Reading the interface of a nanobody against a Paenibacillus GRAM domain-containing protein

The starting design is a nanobody that sits against the N-terminal stretch of its target, a GRAM domain-containing protein from Paenibacillus, and reaches a nearby helix. The structures and all effects on binding come from prediction, so they are plausible estimates that no experiment has checked.

Target sequence: MSWIAAQSYYKVERILTGTEMKAVKEPRQMLLYDGHLQTKRRSFPLDEVHDLSFRPMGEEGGILYVHTGHGVYAYTVPEDPAAFIEIFKQHTEAK

Starting nanobody: QVQLVESGGGLVQPGRSLRLSCAASGYVSINAARAWYRQAPGKQRELVASIVSNVPPEYADSVKGRFTISRDNGKNTVYLQMNSLKPEDTAVYYCNVRVGNYWGQGTQVTVSS

Predicted starting complex, target first:
């Protein structure tokens, strides 16, 4: 089973280095497959995903929202995910 | 809207290397997966390698450790480095963009003494 598209996102992790706490961005990938959207911790069947939306924050990135019947899930993206959202919509509209 | 052109195929002896290139004309998002497939005579087309964004590439078991897929975003080009070639690697190699279902016309690789 091969992926169709990917969107980078990250999670800020706090790590202890010596006596200091430092914030480190952990890079992650959101993967679009034929029938599901896969993140590090969650798999979303596409029939449960109603929409993907984006709220810009700052100059380049912002929050990508995955809208499902079970809730809305937020992912911090480093850049505008417009291309990924377009691919998702084209793929789900073909079904 | 997107045209894909493969190059770099040829006839080589077993154990040698080849590097295939796939140049794209037109826009292909970094978000879209790009892949190499191959088709040997009498067989179905099979996935060889796939690359998307910064995700670690995917490889067929038969080529792991010998083939490496890579991309050059500045040249809008994807490569397949094929090392330690074997006769069973003989096939027409095709590049693909899954979104929009774009395919190149293929390049022949023949591994034979």
């Amino acid at each position: 089973m091969s992926w169709i598209a990917a969107q980078s996102y990250y999670k800020v992790e706090r790590i202890l280095t010596g006596t200091e706490m430092k914030a480190v961005k952990e890079p992650r990938q959101m993967l679009l497959y034929d029938g599901h959207l896969q993140t590090k911790r969650r798999s979303f069947p596409l029939d449960e995903v109603h929409d993907l939306s984006f709220r810009p924050m700052g100059e380049e990135g912002g929050i990508l929202y995955v809208h499902t019947g079970h809730g809305v899930y937020a992912y911090t993206v480093p850049e505008d995910p417009a291309a990924f959202i377009e691919i998702f919509k084209q793929h789900t509209e073909a079904k | 809207q997107v045209q894909l052109v493969e190059s770099g195929g040829g006839l080589v002896q077993p154990g040698r290397s080849l590097r295939l290139s796939c140049a794209a004309s037109g826009y292909v998002s970094i978000n879209a997966a790009r892949a190499w497939y191959r088709q040997a005579p009498g067989k179905q087309r099979e996935l060889v390698a796939s690359i998307v964004s910064n995700v670690p590439p995917e490889y067929a078991d038969s080529v792991k450790g010998r083939f490496t897929i890579s991309r050059d975003n500045g040249k809008n080009t994807v490569y397949l480095q094929m090392n330690s070639l074997k006769p069973e690697d003989t096939a027409v190699y095709y590049c693909n963009v899954r979104v929009g279902n774009y395919w190149g016309q293929g390049t022949q690789v023949t591994v034979s003494s």

Numbering runs sequentially along each chain, with no antibody scheme, and mutations always refer to the binder. In CDR1, binder Asn31 and Ala33 form backbone hydrogen bonds with target Ala6 and Ile4. In CDR2, Ser50, Val52, Val55 and Glu58 gather around target Trp3. In CDR3, Arg98 meets target Ser2, Ile4 and Asp34, while Val99 rests against target Ile87. This design is the first running best.

What happens with V52L, R98N and G100K together? Result: the candidate underperforms badly in silico and cannot be placed reliably. Val52 lies against target Trp3, Ala5 and Ala6, where leucine may be too long, and asparagine cannot keep Arg98's salt bridge to target Asp34. Gly100 has no stable contact to lose. The individual effects are unresolved.

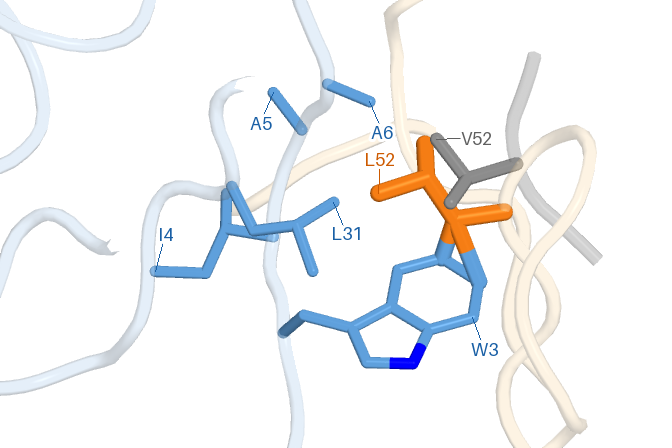
V52L beside target Trp3, Ile4, Ala5 and Ala6, with the old side chain gray, the new one orange and target residues blue. In every panel, a dashed line is a polar contact in that particular model; a bond that most other predictions lack is treated as absent in the text.

How do S50L, P56E and R98K fare? Result: they underperform by a wide margin in silico, leaving the binding mode uncertain. Leucine lacks the hydroxyl that lets Ser50 hydrogen-bond to target Trp3, which Pro56 only grazes. Lysine keeps Arg98's charge but not its flat guanidinium group. Any of these could matter.

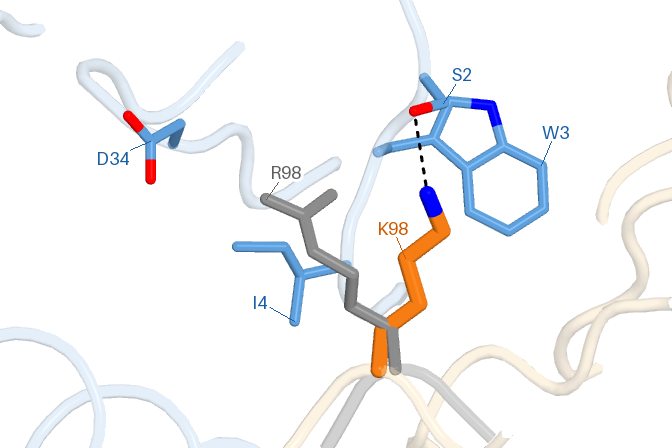
R98K with target Ser2, Trp3, Ile4 and Asp34.

What about N31F, A33M and P56F? Result: in silico, this candidate greatly underperforms, with no dependable placement. Asn31 and Ala33 hold the target's backbone close, so bulkier side chains may obstruct the pairing. Phenylalanine also cannot replace Asn31's side-chain hydrogen bonding near target Ala6 and Gln7.

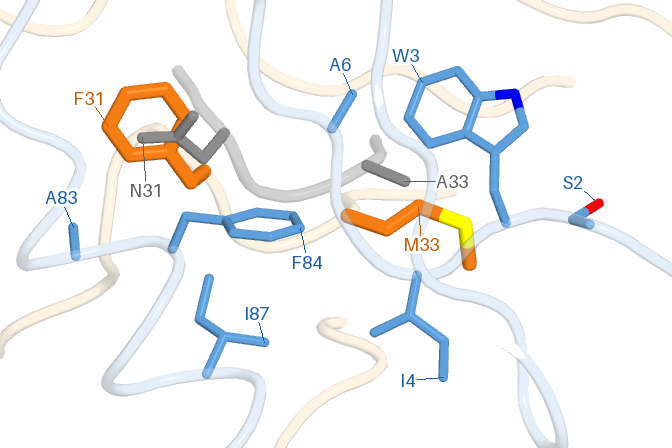
N31F and A33M near target Trp3, Ile4, Ala6 and Phe84.

What comes of S29N, N31K and P56R? Result: the combination underperforms in silico. Asn29 hydrogen-bonds to target Ala83 and Glu86, where serine hardly engaged the helix, and Lys31 forms a salt bridge with target Glu79. But Arg56 finds no lasting partner, Ser50 loses its bond to target Trp3, and Arg98 loses its salt bridge. These losses may outweigh the gains.

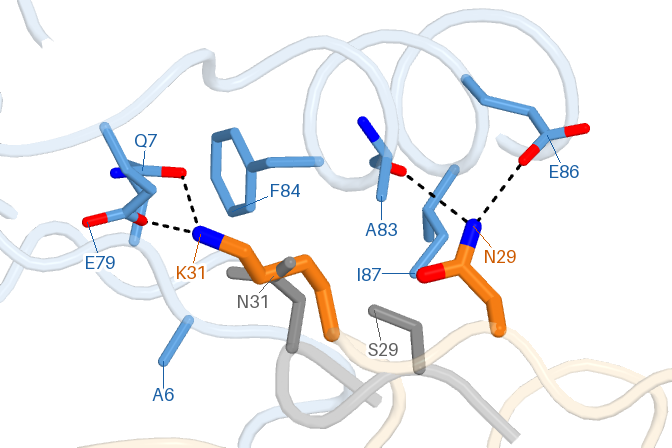
N31K and S29N with target Ala6, Gln7, Glu79, Ala83 and Glu86.

How does a candidate with S50G, S53I and V99L compare? Result: it outperforms the start in silico and becomes the running best. Leu99 keeps valine's contact with target Ile87 and extends to Gln90, plausibly covering the helix better. Gly50 gives up the hydrogen bond to target Trp3, Ile53 stays peripheral, and binder Asn54 gains a hydrogen bond to target Ser8. The credit belongs to the set.

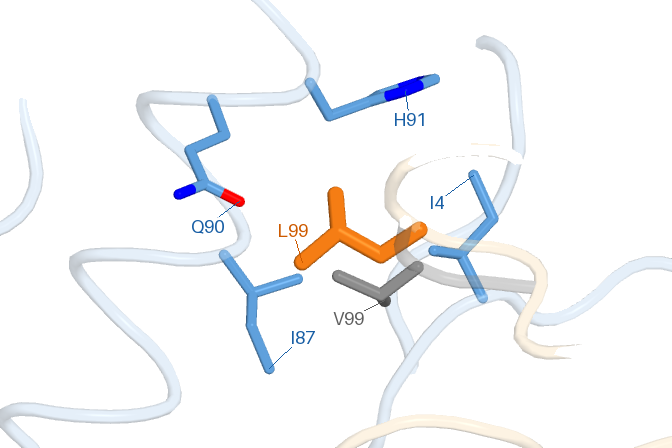
V99L with target Ile4, Ile87, Gln90 and His91.

What follows from G50S, V55A and E58Y? Result: the candidate underperforms severely in silico, and its position is uncertain. All three sites border target Trp3. Alanine offers less surface than Val55 to target Trp3 and Gln29, while serine and tyrosine add bulk, so the fit around the indole ring may suffer.

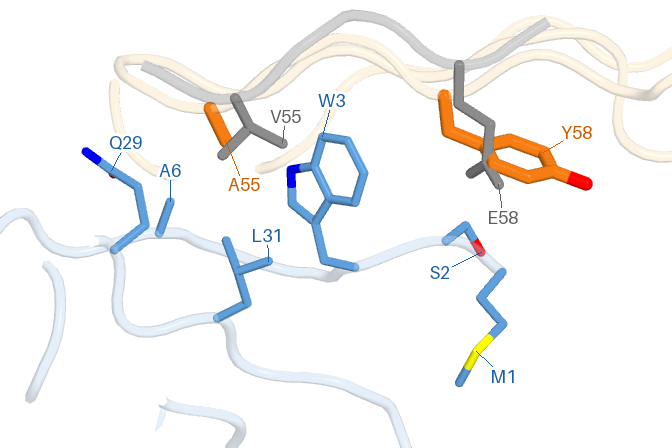
V55A and E58Y near target Met1, Trp3 and Gln29.

And S29E, V55S and P56L? Result: this set heavily underperforms in silico, yielding no trustworthy complex. Serine puts a small polar group where Val55 covers target Trp3, and removing Pro56 may loosen the loop. Glu29 brings a charge to a position that skims target Ala83 and Ile87.

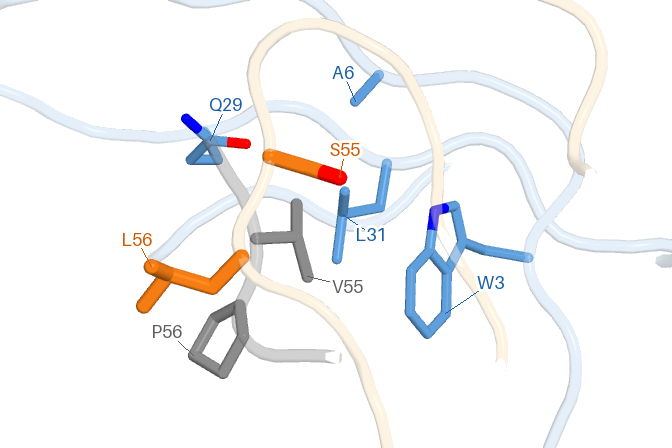
V55S and P56L near target Trp3, Gln29 and Leu31.

What does E58D do alone? Result: it roughly matches the running best in silico and is not kept. The shorter acid trades contact with target Trp3 for contact with Met1, including a hydrogen bond to its backbone. The exchange appears to be even.

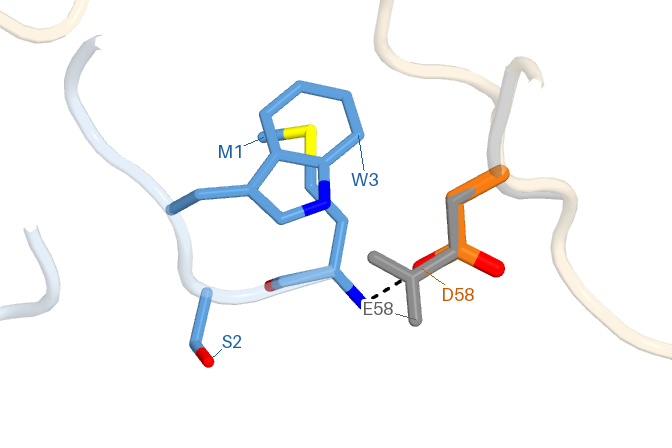
E58D with target Met1, Ser2 and Trp3.

What is the effect of R98N by itself? Result: it underperforms in silico. Arginine's long side chain lies against target Ile4, whereas asparagine only brushes Ile4 and Ile87. Reach seems useful here, though positive charge is lost as well.

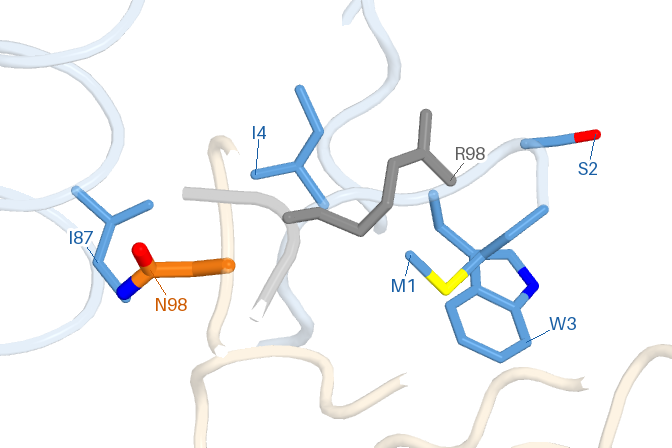
R98N with target Ser2, Ile4 and Ile87.

How does V52Y fare? Result: in silico it underperforms drastically, with no reliable docking arrangement. Valine fits against target Trp3, Ala5 and Ala6, close to the strand. Since nothing else changes, the likely reading is that this space cannot hold an aromatic ring.

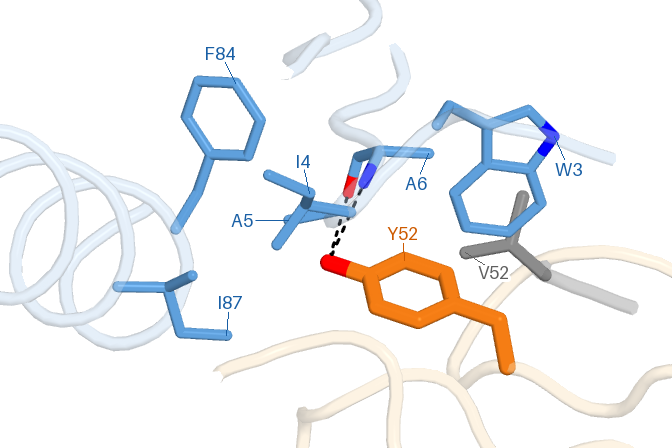
V52Y with target Trp3, Ala5 and Ala6.

What about A32V, in CDR1? Result: it outperforms the running best in silico and is carried forward. Alanine only skims target Ile4, Ala5 and Ile87, while valine settles against Ile87. The added methyl groups probably fill a small hydrophobic gap, and this gain can be assigned to one mutation.

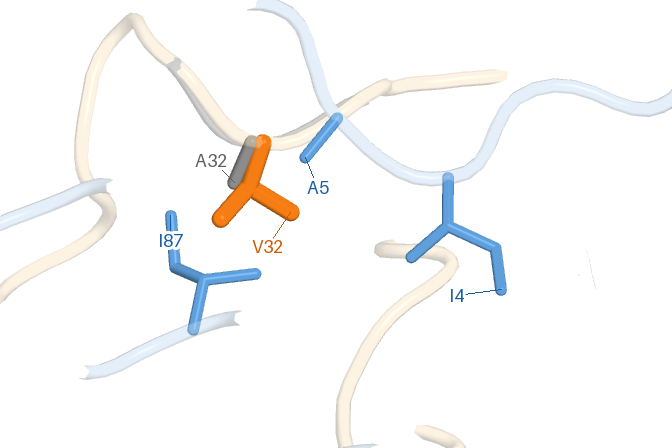
A32V with target Ile4, Ala5 and Ile87.

What happens with S29M, N31W and N54Q? Result: the trio underperforms sharply in silico and has no well-defined placement. Tryptophan may be too bulky where Asn31 bonds to target Ala6. Glutamine lengthens Asn54, which hydrogen-bonds to target Ser8, and methionine enlarges a marginal contact with the helix. No single cause is isolated.

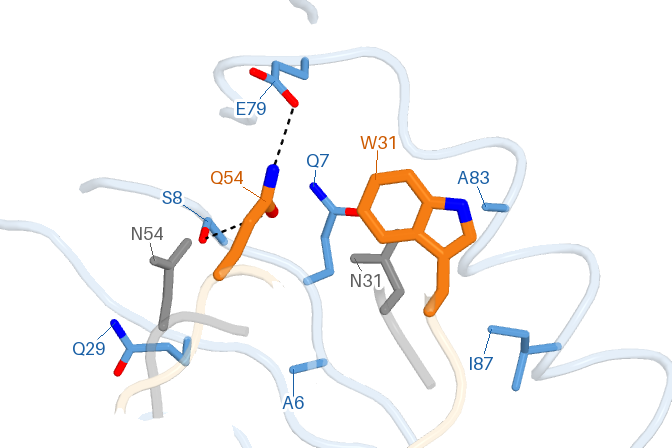
N31W and N54Q near target Ala6, Gln7, Ser8 and Gln29.

How do A33V, I53L and N54F compare? Result: together they underperform by far in silico, and the complex is uncertain. Branched valine may crowd Ala33's backbone pairing with target Ile4. Phenylalanine cannot make Asn54's side-chain hydrogen bond to target Ser8, while Leu53 replaces a residue with only a faint contact at target Ala6.

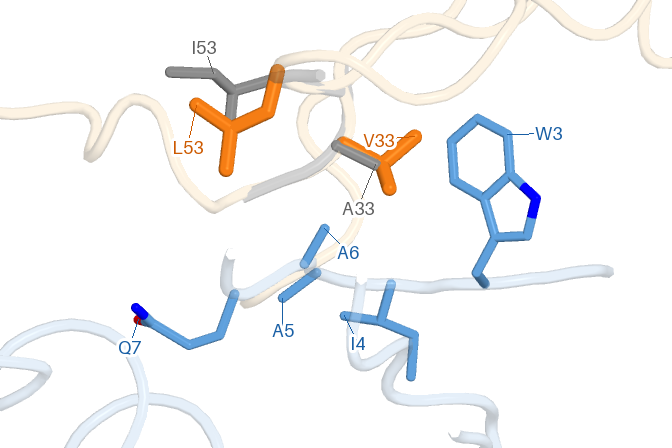
A33V and I53L near target Trp3, Ile4 and Ala6.

What comes of G50S, V52L and I53S? Result: the candidate substantially underperforms in silico. Ser50 hydrogen-bonds to target Ser2, Ser53 has no stable contact, and Leu52 meets target Trp3, Ala5 and Ala6 as valine does. Yet binder Asn31 loses a hydrogen bond to target Ala6, and Asn54 loses its bond to target Ser8. Leucine may be nudging the strand away, although both serines also undo earlier mutations.

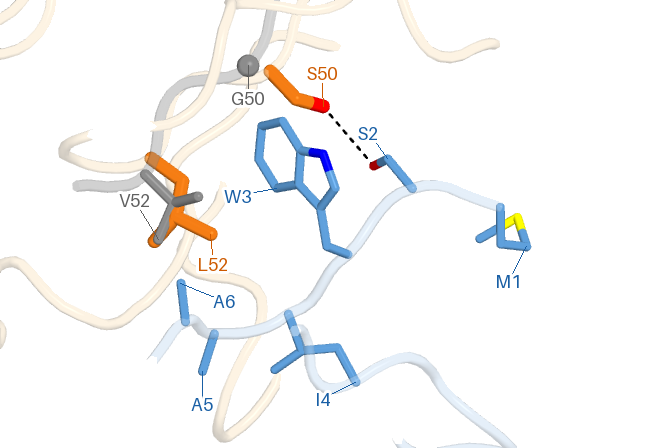
V52L and G50S with target Ser2, Trp3, Ala5 and Ala6.

And I30E, N31K and R34M? Result: this candidate outperforms in silico and takes over as the running best. Lys31 keeps the backbone pairing with target Ala6, hydrogen-bonds to Gln7 and forms a salt bridge with Glu79. Positions 30 and 34 have no lasting target contact before or after. The salt bridge is an appealing explanation, but N31K also appears in an earlier losing set, so its companions or background must matter.

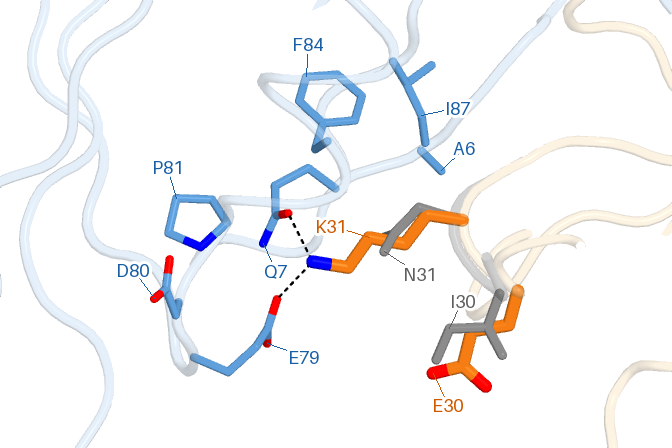
N31K and I30E near target Ala6, Gln7 and Glu79.

What does V55W do? Result: it is about level with the running best in silico, so valine stays. Tryptophan keeps the contacts with target Trp3 and Gln29 and adds Leu31, but binder Arg98 loses its hydrogen bond to target Ser2. There seems to be room for bulk here, without net benefit.

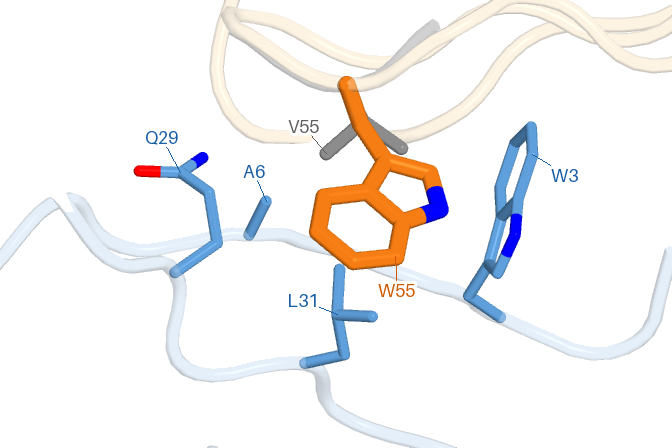
V55W with target Trp3, Gln29 and Leu31.

How about N54Y? Result: in silico, the candidate ties approximately with the running best and is set aside. Tyrosine gives up the hydrogen bond to target Ser8, lies along Ala6, Gln7 and Ser8, and hydrogen-bonds to Glu79. The new interactions apparently just compensate for the old.

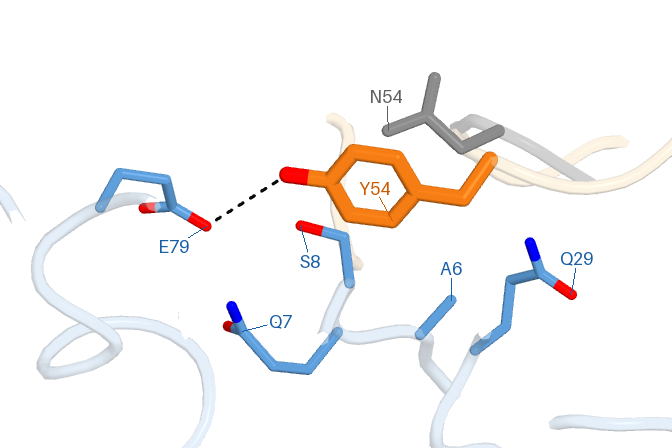
N54Y with target Ala6, Gln7, Ser8 and Glu79.

What is the effect of R98Y? Result: it underperforms in silico. In the running best, Arg98 hydrogen-bonds to the backbone of target Met1 and Ser2 and lies against Ile4. Tyrosine keeps Ile4 and reaches target His91 but abandons the N-terminus, and binder Glu58 also lets go of target Met1. As with asparagine, arginine's combination of length and hydrogen-bond donors seems to be missed.

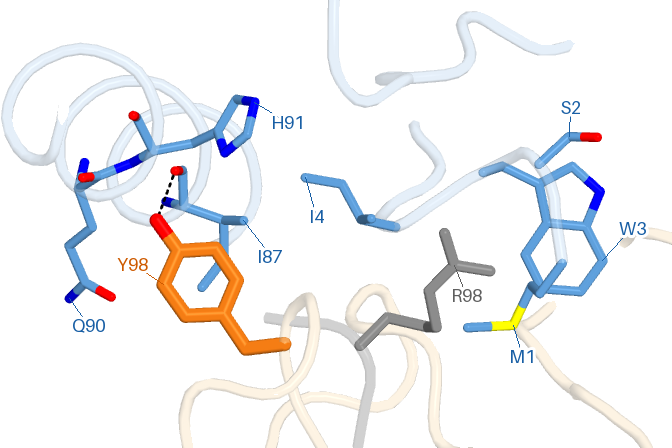
R98Y with target Met1, Ser2, Ile4 and His91.

How does A33Y fare? Result: it underperforms by a large margin in silico. Tyrosine preserves alanine's contacts with target Trp3 and Ile4, including the backbone bond. However, binder Leu47 loses contact with target Met1, and Glu58 and Arg98 lose hydrogen bonds to target Met1 and Ser2, respectively. The ring probably displaces the target's N-terminus.

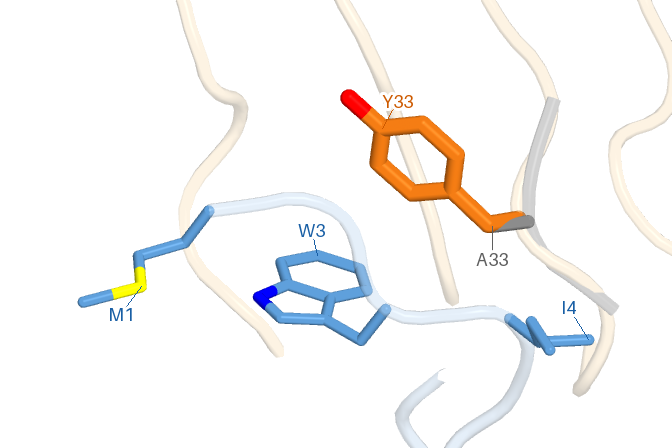
A33Y with target Met1, Trp3 and Ile4.

The best design overall carries I30E, N31K, A32V, R34M, S50G, S53I and V99L. It far outperforms the start in silico, and its interface is predicted with confidence.

Final nanobody: QVQLVESGGGLVQPGRSLRLSCAASGYVSEKVAMAWYRQAPGKQRELVAGIVINVPPEYADSVKGRFTISRDNGKNTVYLQMNSLKPEDTAVYYCNVRLGNYWGQGTQVTVSS

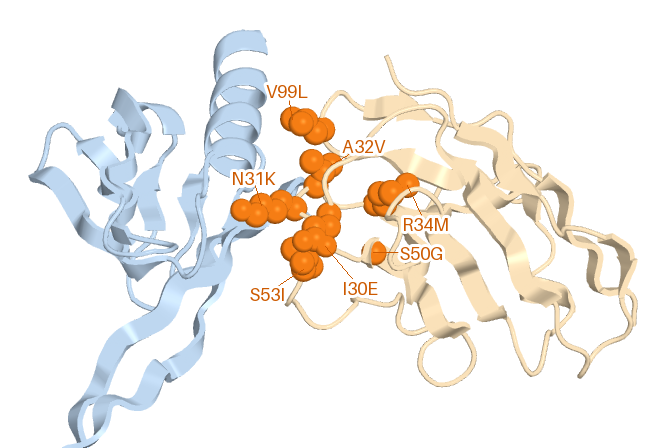
The whole final complex, with the target pale blue, the binder pale orange and side chains that differ from the start as orange spheres.

The predictions favor a binder that pairs its backbone with target Ile4 and Ala6 through positions 33 and 31, with compact side chains at Ala33 and Val52 beside target Trp3. Binder Val32 and Leu99 supply moderate hydrophobic bulk against target Ile87. Lysine at 31 complements target Glu79, although its benefit is not isolated. Arginine is preferred at 98, where it holds the target's N-terminus alongside binder Leu47 and Glu58.

The edges are more forgiving in the models: binder position 54 accepts asparagine or tyrosine, 55 valine or tryptophan, and 58 either acid. The predictions argue against enlarging positions 33 or 52 and against replacing Arg98. Aromatics at 31 and smaller residues at 55 are also suspect, though they appear only in combinations. Throughout, new contacts tend not to pay when they cost the hold on the target's N-terminal stretch.